Replacements in an antibody Fv against a PadR domain protein

The target is a bacterial transcription regulator PadR N-terminal domain-containing protein.

Target sequence: MAASTSKSDAPALTPAMHHILLALLEGDRHGYAIMQAIELISRGEMRLGPGTLYTSIKKLLDAKLIEETDERPDEDDERRRYYRLSSAGREAVLAETRRLSRLVAFAHKHARHAVLA

Starting Fv, with heavy chain (HC) and light chain (LC) each numbered sequentially: VH: DVQLQESGPSLVKPSQTLSLTCSVTGDSITYDFWSWIRKFPGNRLEYMGYVYNPRYTYYNPSLKSRISITRDTSKNQYYLDLNSVTTEDTATYYCANSELDYWGQGTLVTVSA VL: DIVLTQSPATLSVTPGNSVSLSCRASQSIDDVLHWYQQKSHESPRLLIKYASERASGIPSRFRGRGRGTRFRLSINSVETEDFGMYFCQQWLGDLYTFGGGTKLEIK

A model of the two together, with the target as the first chain:
């Protein structure tokens, strides 16, 4: 298992990196499938070009938040590279989800107060 | 084992459309981005754009109104159309994969009256 | 647009000597800088990706380094097969740009 660094030393997730991690929650995917998943998750608001896609994948690999897999994609070309979440990657998604949940709760509370006030 | 090969005319008249084909062997074009790049006299390289699928293309803003990149997965080919060419479009045209680590041989296209 | 400025434009060297080529970006591109070699009548060949990672099959005499806005390609003990054009290329977002190139020629 790949060793993880301290969470305080982990690089901040860009929106592209975050969406890639989300795209891999349900299973291993190659780049095209990641793109399809991101389109669904973002409801069409996020479009990644090849530079952003592959640079984000490289940063996630270097941070050990995702891994390349030697899985047998028997219906796919042998040249496709598949990726999967590491355990650290799953933890990063959970941490980001908690952070965003706090922000949503704050915004909801103040919108409610503005209306009631 | 992935090979890309450009084909098309070597001479195009001004105001016409330059149309090129990239034929890919050794890999399917379905699940990647596919690029066109050109090299002008004087060794300046310009990235022209890519096609991913019909709903996902990117074109260099300097070319946006004139360029179209399309694909045909049944032929394993993708295409460049550059409209309204001038002598400034004379260049060697290359096709390449998304990471730009597999390139075609290049085809010189001269735009001349 | 991110502009890549390469220097020198031409670099003359006797085989066996070492050289260093420079590429400067107009804004930070982290380590997303790649190096290509192009010999006469050939297509570009990827040498270095992400500033410092040699592509498959590239001899160890080619070394890249840099981050941010300043990047260098070093060639130790230049061989006769190394003469040609060298381009840096950045890969941030959708718009890929290339430097103007450095011609490496025999002295």
């Amino acid at each position: 298992m790949a060793a993880s660094t301290s969470k305080s030393d982990a690089p901040a997730l860009t929106p592209a990196m975050h969406h890639i991690l989300l795209a891999l929650l349900e299973g291993d995917r190659h780049g095209y499938a990641i793109m399809q998943a991101i389109e669904l998750i973002s409801r069409g608001e996020m479009r990644l070009g090849p530079g952003t896609l592959y640079t984000s994948i490289k940063k996630l690999l270097d941070a050990k938040l995702i891994e390349e897999t030697d899985e047998r994609p028997d219906e796919d070309d042998e040249r496709r590279r598949y990726y999967r979440l590491s355990s650290a990657g799953r933890e990063a998604v959970l941490a980001e989800t908690r952070r965003l949940s706090r922000l949503v709760a704050f915004a909801h509370k103040h919108a409610r107060h503005a209306v009631l006030a | 084992d992935v090979q890309l090969q450009e084909s098309g005319p070597s001479l195009v008249k001004p105001s016409q459309t330059l149309s090129l084909t990239c034929s890919v062997t050794g890999d399917s074009i379905t699940y990647d981005f596919w690029s066109w790049i050109r090299k002008f006299p004087g060794n300046r390289l310009e990235y022209m754009g890519y096609v991913y699928n019909p709903r996902y293309t990117y074109y260099n803003p300097s070319l946006k109104s004139r360029i179209s990149i399309t694909r045909d997965t049944s032929k394993n080919q993708y295409y460049l159309d550059l409209n309204s060419v001038t002598t400034e479009d004379t260049a060697t045209y290359y096709c390449a994969n998304s990471e730009l680590d597999y390139w075609g041989q290049g085809t010189l296209v001269t735009v001349s009256a | 647009d991110i502009v890549l400025t390469q220097s020198p434009a031409t670099l003359s060297v006797t085989p066996g000597n070492s050289v260093s080529l420079s590429c400067r970006a107009s804004q930070s591109i982290d380590d997303v800088l790649h190096w290509y070699q192009q010999k006469s009548h050939e297509s570009p060949r990827l040498l270095i990706k992400y500033a410092s990672e040699r592509a498959s099959g590239i001899p160890s005499r080619f070394r890249g380094r840099g981050r941010g806005t300043r990047f260098r390609l070093s060639i130790n003990s230049v061989e006769t097969e190394d003469f040609g054009m060298y381009f840096c290329q950045q890969w941030l977002g959708d718009l890929y740009t290339f430097g103007g190139g450095t011609k490496l020629e025999i002295k």

All structures and binding outcomes described here come from computational prediction, and none is measured.

Mutant 1. HC S98N, in CDR-H3, scores below the starting Fv, which remains the working design. HC Ser98 only grazes target Pro50 and Tyr54, and with asparagine there the Fv has no reliable placement on the target. The larger amide may not fit the space beside these two rings.

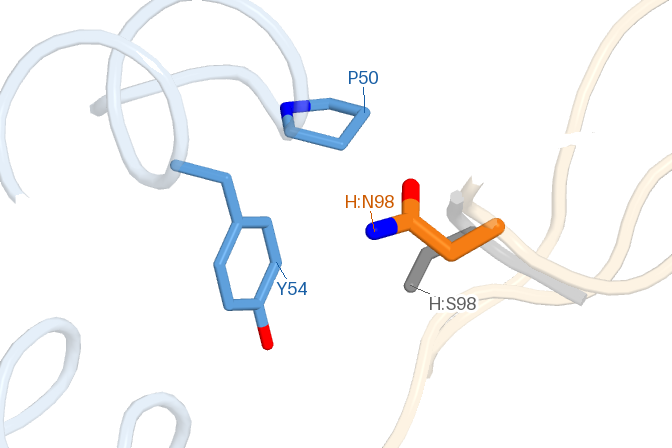
HC S98N beside target Pro50 and Tyr54, with the old side chain gray, the new one orange and target residues blue. In every panel, a dashed line is a polar contact in that particular model; only those that persist from model to model count as bonds in the text.

Mutant 2. HC T57P in CDR-H2 and HC Y102W in CDR-H3 together score about level with the working design and are not kept. HC Thr57 brushes target Arg47, while proline makes no lasting contact, and neither aromatic residue at HC 102 steadily engages the target. Elsewhere, the hydrogen bond from HC Asp32 to target Tyr54 and the packing of HC Tyr56 against target Met35 disappear at little apparent cost.

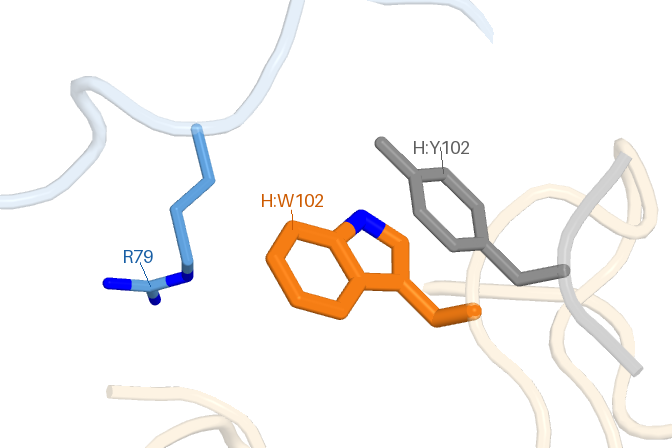
HC Y102W, shown with target Arg79.

Mutant 3. With HC Y50A, LC Y50E and LC Y96W, the Fv is predicted to bind far more weakly, and all three are dropped. In the working design, HC Tyr50 (CDR-H2) and LC Tyr96 (CDR-L3) both lie against target Pro50, and the latter also hydrogen bonds to the target Gly51 backbone. LC Tyr50 (CDR-L2) rests on target Lys58. The mutant gives no dependable complex, and with three aromatic contacts altered at once, the loss cannot be assigned to any one.

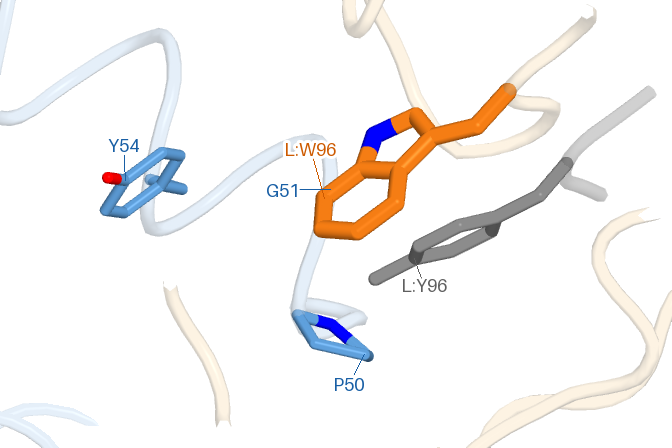
LC Y96W near target Pro50, Gly51 and Tyr54.

Mutant 4. HC Y50F leaves predicted binding essentially unchanged, and the working design keeps tyrosine. Phenylalanine preserves the contact with target Pro50 and extends it to Gly49. Nearby, LC Asp94 settles against target Gly49 and Gly51, hydrogen bonding to the Gly51 backbone. The hydroxyl at HC 50 therefore looks dispensable, which fits the favorable stacking of a proline ring on an aromatic face.

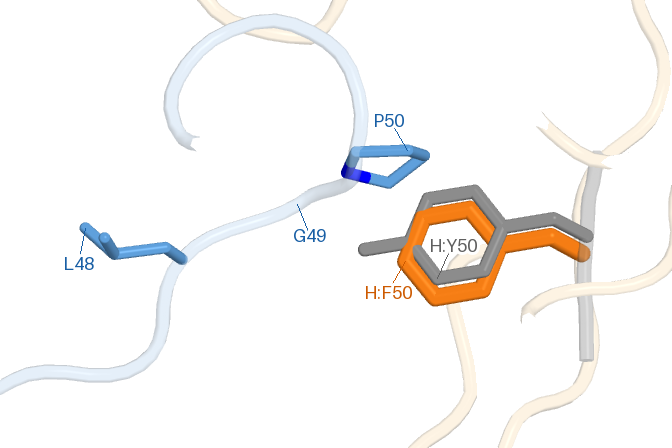
HC Y50F alongside target Leu48, Gly49 and Pro50.

Mutant 5. The pair HC Y31R and HC S98D scores far below the working design and is discarded. HC Tyr31, in CDR-H1, nestles against target His30, Tyr32 and Arg80, and HC Ser98 lies at the edge of target Pro50 and Tyr54. The new contacts are too uncertain to read. Arginine could be repelled by target Arg80, and aspartate could bury a charge where asparagine already fared poorly, but the two effects are not separated.

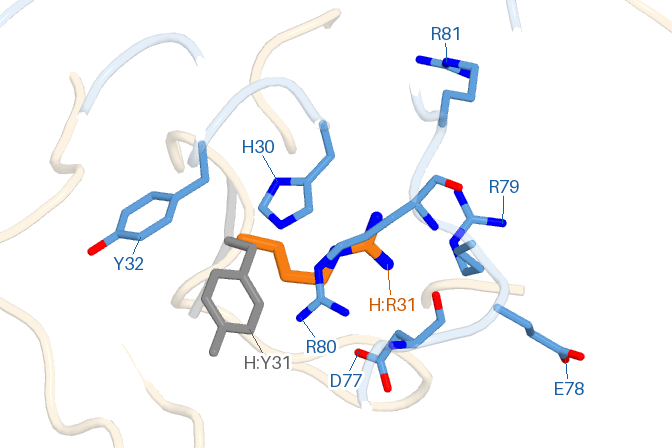
HC Y31R laid onto the working design's pose, with target His30, Tyr32 and Asp77 through Arg81.

Mutant 6. Combining HC Y50M with LC Y50S gives an Fv predicted to bind much more weakly, so both tyrosines stay. The rings that cover target Pro50 and Lys58 are gone, and no convincing binding arrangement emerges. Flexible methionine and short serine plausibly cannot supply the same flat surfaces, although either replacement might account for most of the loss.

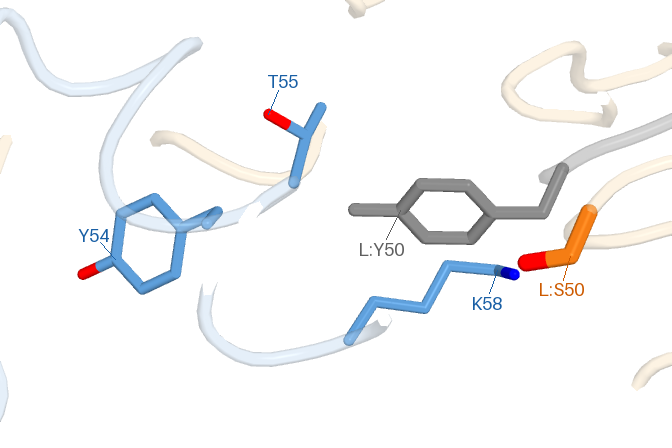
LC Y50S with target Tyr54, Thr55 and Lys58.

Mutant 7. LC E53R in CDR-L2 and LC G93D in CDR-L3 score above the working design, and both are carried forward. LC Glu53 forms a salt bridge with target Lys58, whereas arginine bridges to target Asp62 and lies along Lys58 despite their shared charge. LC Gly93 skims target Gly51 and Thr52, and aspartate skims only Thr52. LC Tyr50 gains hydrogen bonds to target Thr55, and HC Ser98 closes on target Pro50, while the LC Asp30 salt bridge to target Lys59 is among the contacts lost. Neither replacement can take sole credit.

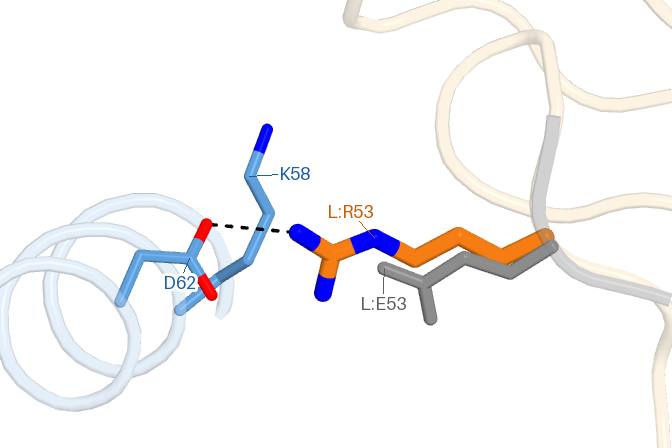
LC E53R with target Lys58 and Asp62.

Mutant 8. Carrying HC S98A, LC R53E and LC Y96A, this mutant is predicted to bind more tightly and becomes the working design. HC Ala98 sits against target Tyr54, where serine met Pro50. The restored LC Glu53 pairs again with target Lys58, though it is close to the like-charged Asp62. LC Tyr96 by now only brushes target Pro50 and Gly51, so alanine gives up little by losing touch with them.

HC Asp32 regains its hydrogen bond to target Tyr54 and LC Asp30 its bridge to target Lys59, while LC Asp31 lets go of target Lys58. A small nonpolar group at HC 98 may suit the neighboring ring, but the gain belongs to the three replacements together.

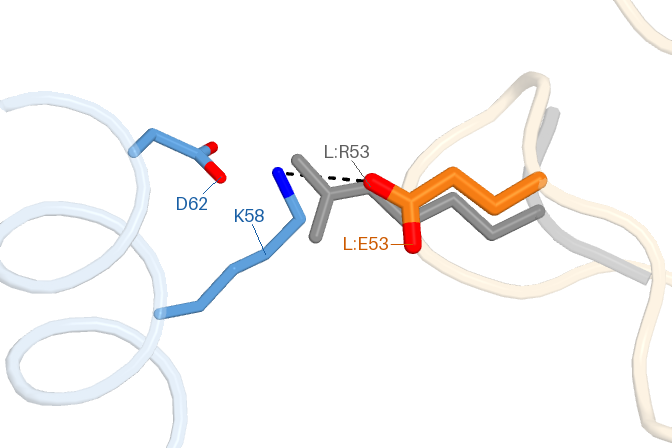
LC R53E with target Lys58 and Asp62.

Mutant 9. HC Y31H scores far below the working design and is not kept. Histidine still meets target Tyr32 and Arg80, as tyrosine does, and even adds a backbone hydrogen bond with Arg80. However, the Fv shifts on the target, breaking the HC Asp32 hydrogen bond to target Tyr54 and the LC Glu53 bridge to target Lys58. The larger tyrosine ring may help hold an orientation that both chains depend on.

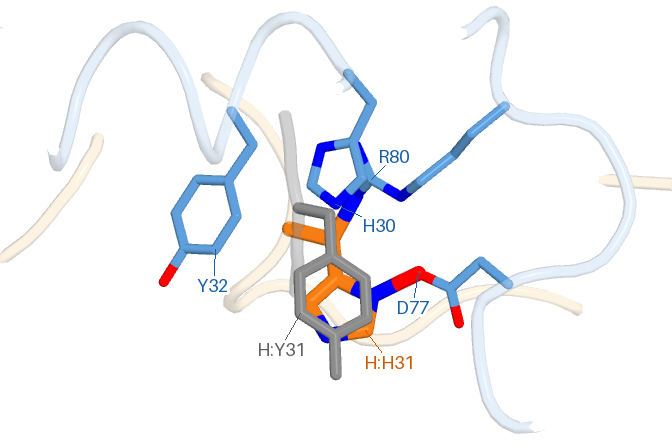
HC Y31H among target His30, Tyr32, Asp77 and Arg80.

Mutant 10. LC W91F, in CDR-L3, is predicted to bind more tightly and joins the working design. Both rings cover target Pro50 and Gly51, so the difference appears in their neighbors. LC Asp93 now hydrogen bonds to target Thr52 and the Gly49 backbone, and its own backbone bonds to that of target Gly51. LC Leu92 loses a backbone hydrogen bond to target Thr52, and HC Tyr50 leaves target Gly49. The smaller ring probably lets CDR-L3 sit closer to this glycine-rich stretch.

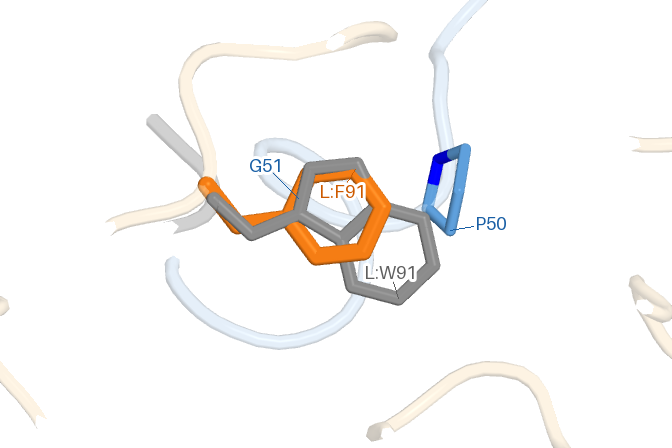
LC W91F beside target Pro50 and Gly51.

Mutant 11. With HC Y50Q, the Fv scores far below the working design, and tyrosine stays. Glutamine still reaches target Pro50, but the CDR-H2 contacts rearrange. HC Tyr52 leaves target Met35, HC Tyr56 trades its hydrogen bond to the target Leu48 backbone for one to Glu39, and HC Tyr58 takes over that backbone. LC Asp93 also loses its bond to target Gly49. Since phenylalanine was tolerated earlier, the aromatic ring seems to be what matters here.

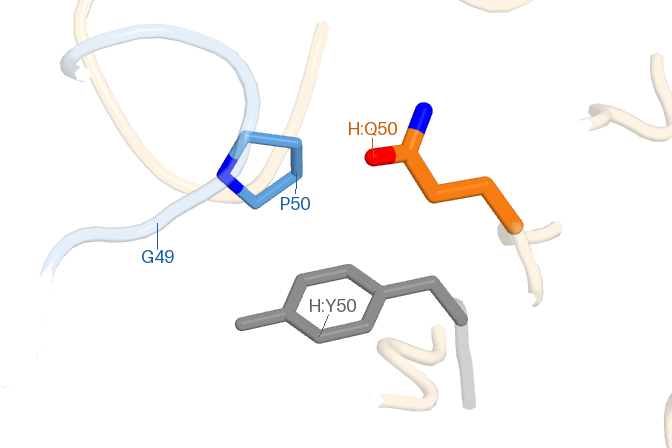
HC Y50Q next to target Gly49 and Pro50.

Mutant 12. HC D27T, LC Y50F and LC D94Y together are predicted to bind far more weakly, and none is retained. In the working design, HC Asp27 (CDR-H1) has only glancing contact with target Arg79, as does LC Asp94 (CDR-L3) with target Gly49 and Pro50, while LC Tyr50 leans on target Lys58. The mutant cannot be placed with any certainty. Crowding at LC 94, a missing hydroxyl and reduced negative charge near a basic surface are all possible causes.

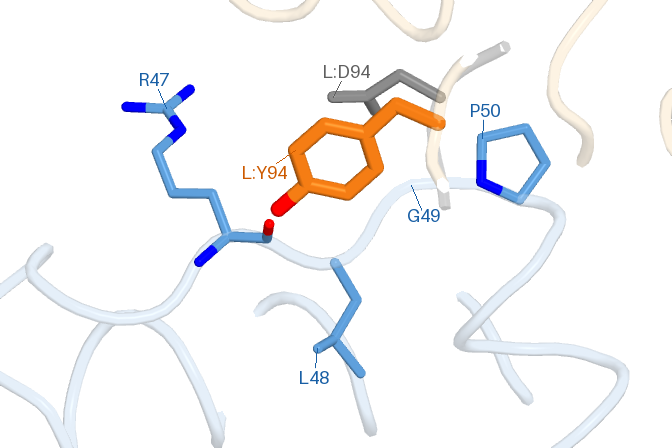
LC D94Y laid onto the working design's pose, with target Arg47 through Pro50.

Mutant 13. LC D93L scores below the working design and is set aside. Aspartate hydrogen bonds with target Gly49, Gly51 and Thr52, but leucine only grazes the last two and loses even the bond between backbones. A salt bridge from HC Asp27 to target Arg79 and contact between HC Tyr50 and target Gly49 return without making up the difference. The bulky nonpolar side chain may hold the loop away from the target.

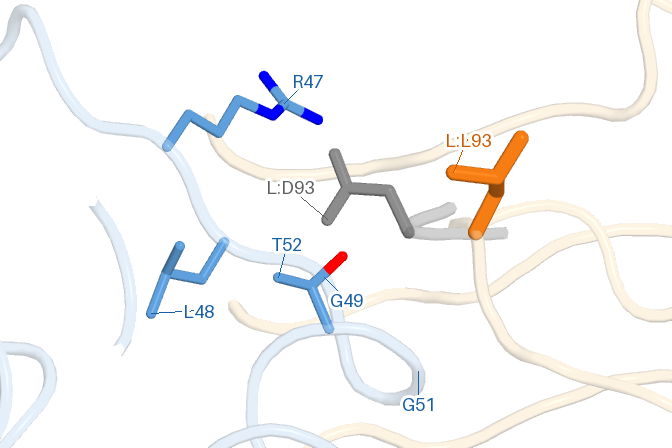
LC D93L near target Gly49, Gly51 and Thr52.

Mutant 14. The combination of HC F33V, LC F91E and LC D93E scores far below the working design, which stays as it is. HC Phe33, in CDR-H1, spans target Met35, Gly49 and Pro50, LC Phe91 covers target Pro50 and Gly51, and LC Asp93 supplies the adjacent hydrogen bonds. No trustworthy complex results. Removing two rings around target Pro50 and introducing a charge there is a likely cause, though the individual effects are unresolved.

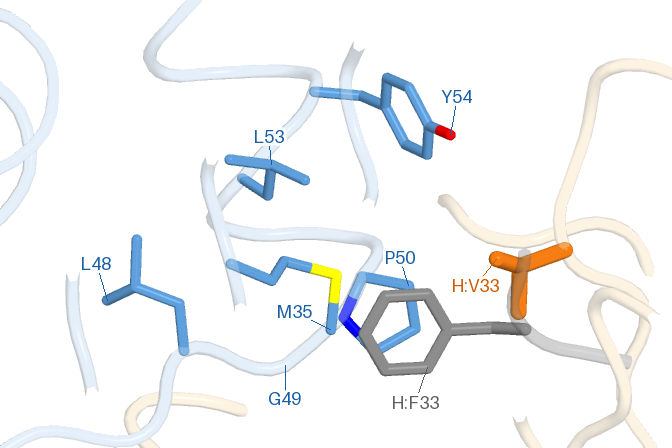
HC F33V with target Met35, Gly49, Pro50 and Tyr54.

Mutant 15. LC D93G, a return to the starting residue, scores on a par with the working design, which keeps aspartate. Glycine gives up the side-chain hydrogen bonds to target Gly49 and Thr52 but preserves the backbone bond with target Gly51. Set beside the leucine result, this suggests that close approach of the main chain matters more than the carboxylate.

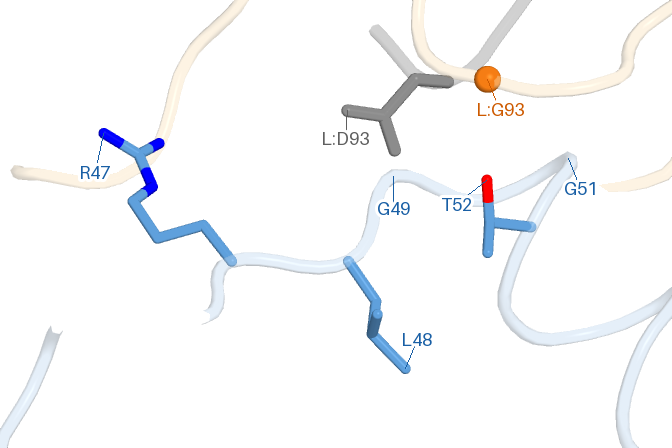
LC D93G near target Gly49, Gly51 and Thr52.

Mutant 16. An Fv with LC D31N and LC D93E is predicted to bind more weakly, and neither replacement is adopted. LC Asp31, in CDR-L1, forms a salt bridge with target Lys59, whereas neutral asparagine holds no stable contact. Glutamate at LC 93 keeps the charge but, like leucine, loses the hydrogen bonds and merely brushes target Gly51 and Thr52. Both the lost ion pair and the longer side chain could contribute.

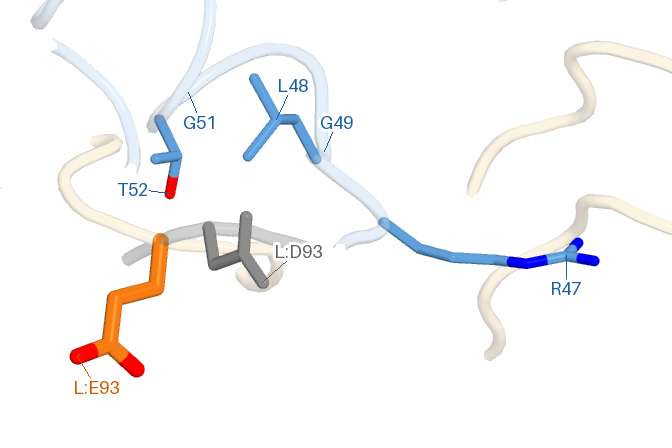
LC D93E near target Gly49, Gly51 and Thr52.

The best design overall is mutant 10, which differs from the start by HC S98A, LC W91F, LC G93D and LC Y96A. It scores far above the starting Fv, and its interface is predicted with moderate confidence.

Final sequence: VH: DVQLQESGPSLVKPSQTLSLTCSVTGDSITYDFWSWIRKFPGNRLEYMGYVYNPRYTYYNPSLKSRISITRDTSKNQYYLDLNSVTTEDTATYYCANAELDYWGQGTLVTVSA VL: DIVLTQSPATLSVTPGNSVSLSCRASQSIDDVLHWYQQKSHESPRLLIKYASERASGIPSRFRGRGRGTRFRLSINSVETEDFGMYFCQQFLDDLATFGGGTKLEIK

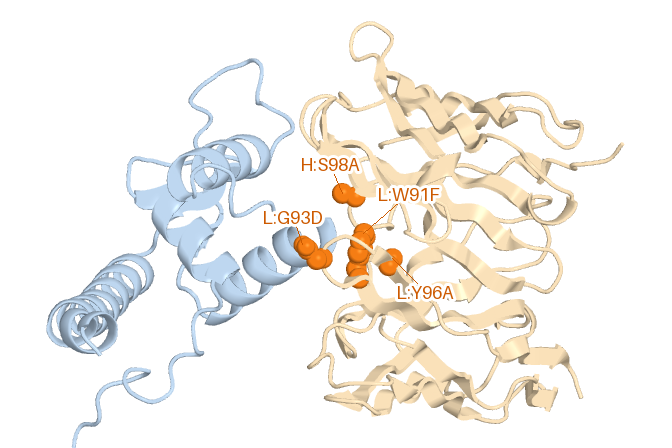
The final complex, with the target pale blue, the Fv pale orange and side chains that differ from the start as orange spheres.

Against this target, the predictions favor aromatic rings around the Gly49, Pro50 and Gly51 stretch: HC Phe33, tyrosine or phenylalanine at HC 50, and phenylalanine in preference to tryptophan at LC 91. HC Tyr31, Tyr52 and Tyr56 extend that surface over target Tyr32, Met35, Arg47 and Arg80. Small residues are favored where the loops come close, with alanine or serine at HC 98 near target Tyr54, and aspartate or glycine at LC 93, whose backbone meets target Gly51. Target Tyr54 also takes a hydrogen bond from HC Asp32, and LC 96 can do without its ring.

Along the target helix, the favored design offers LC Asp30 and Asp31 to Lys59, and LC Tyr50 and Glu53 to Lys58. Single replacements argue against glutamine at HC 50, histidine at HC 31, asparagine at HC 98 and leucine at LC 93. The combined mutants, with less certainty about each position, warn against removing several interface rings at once, placing new charges beside target Pro50, or stripping acidic residues from the rim.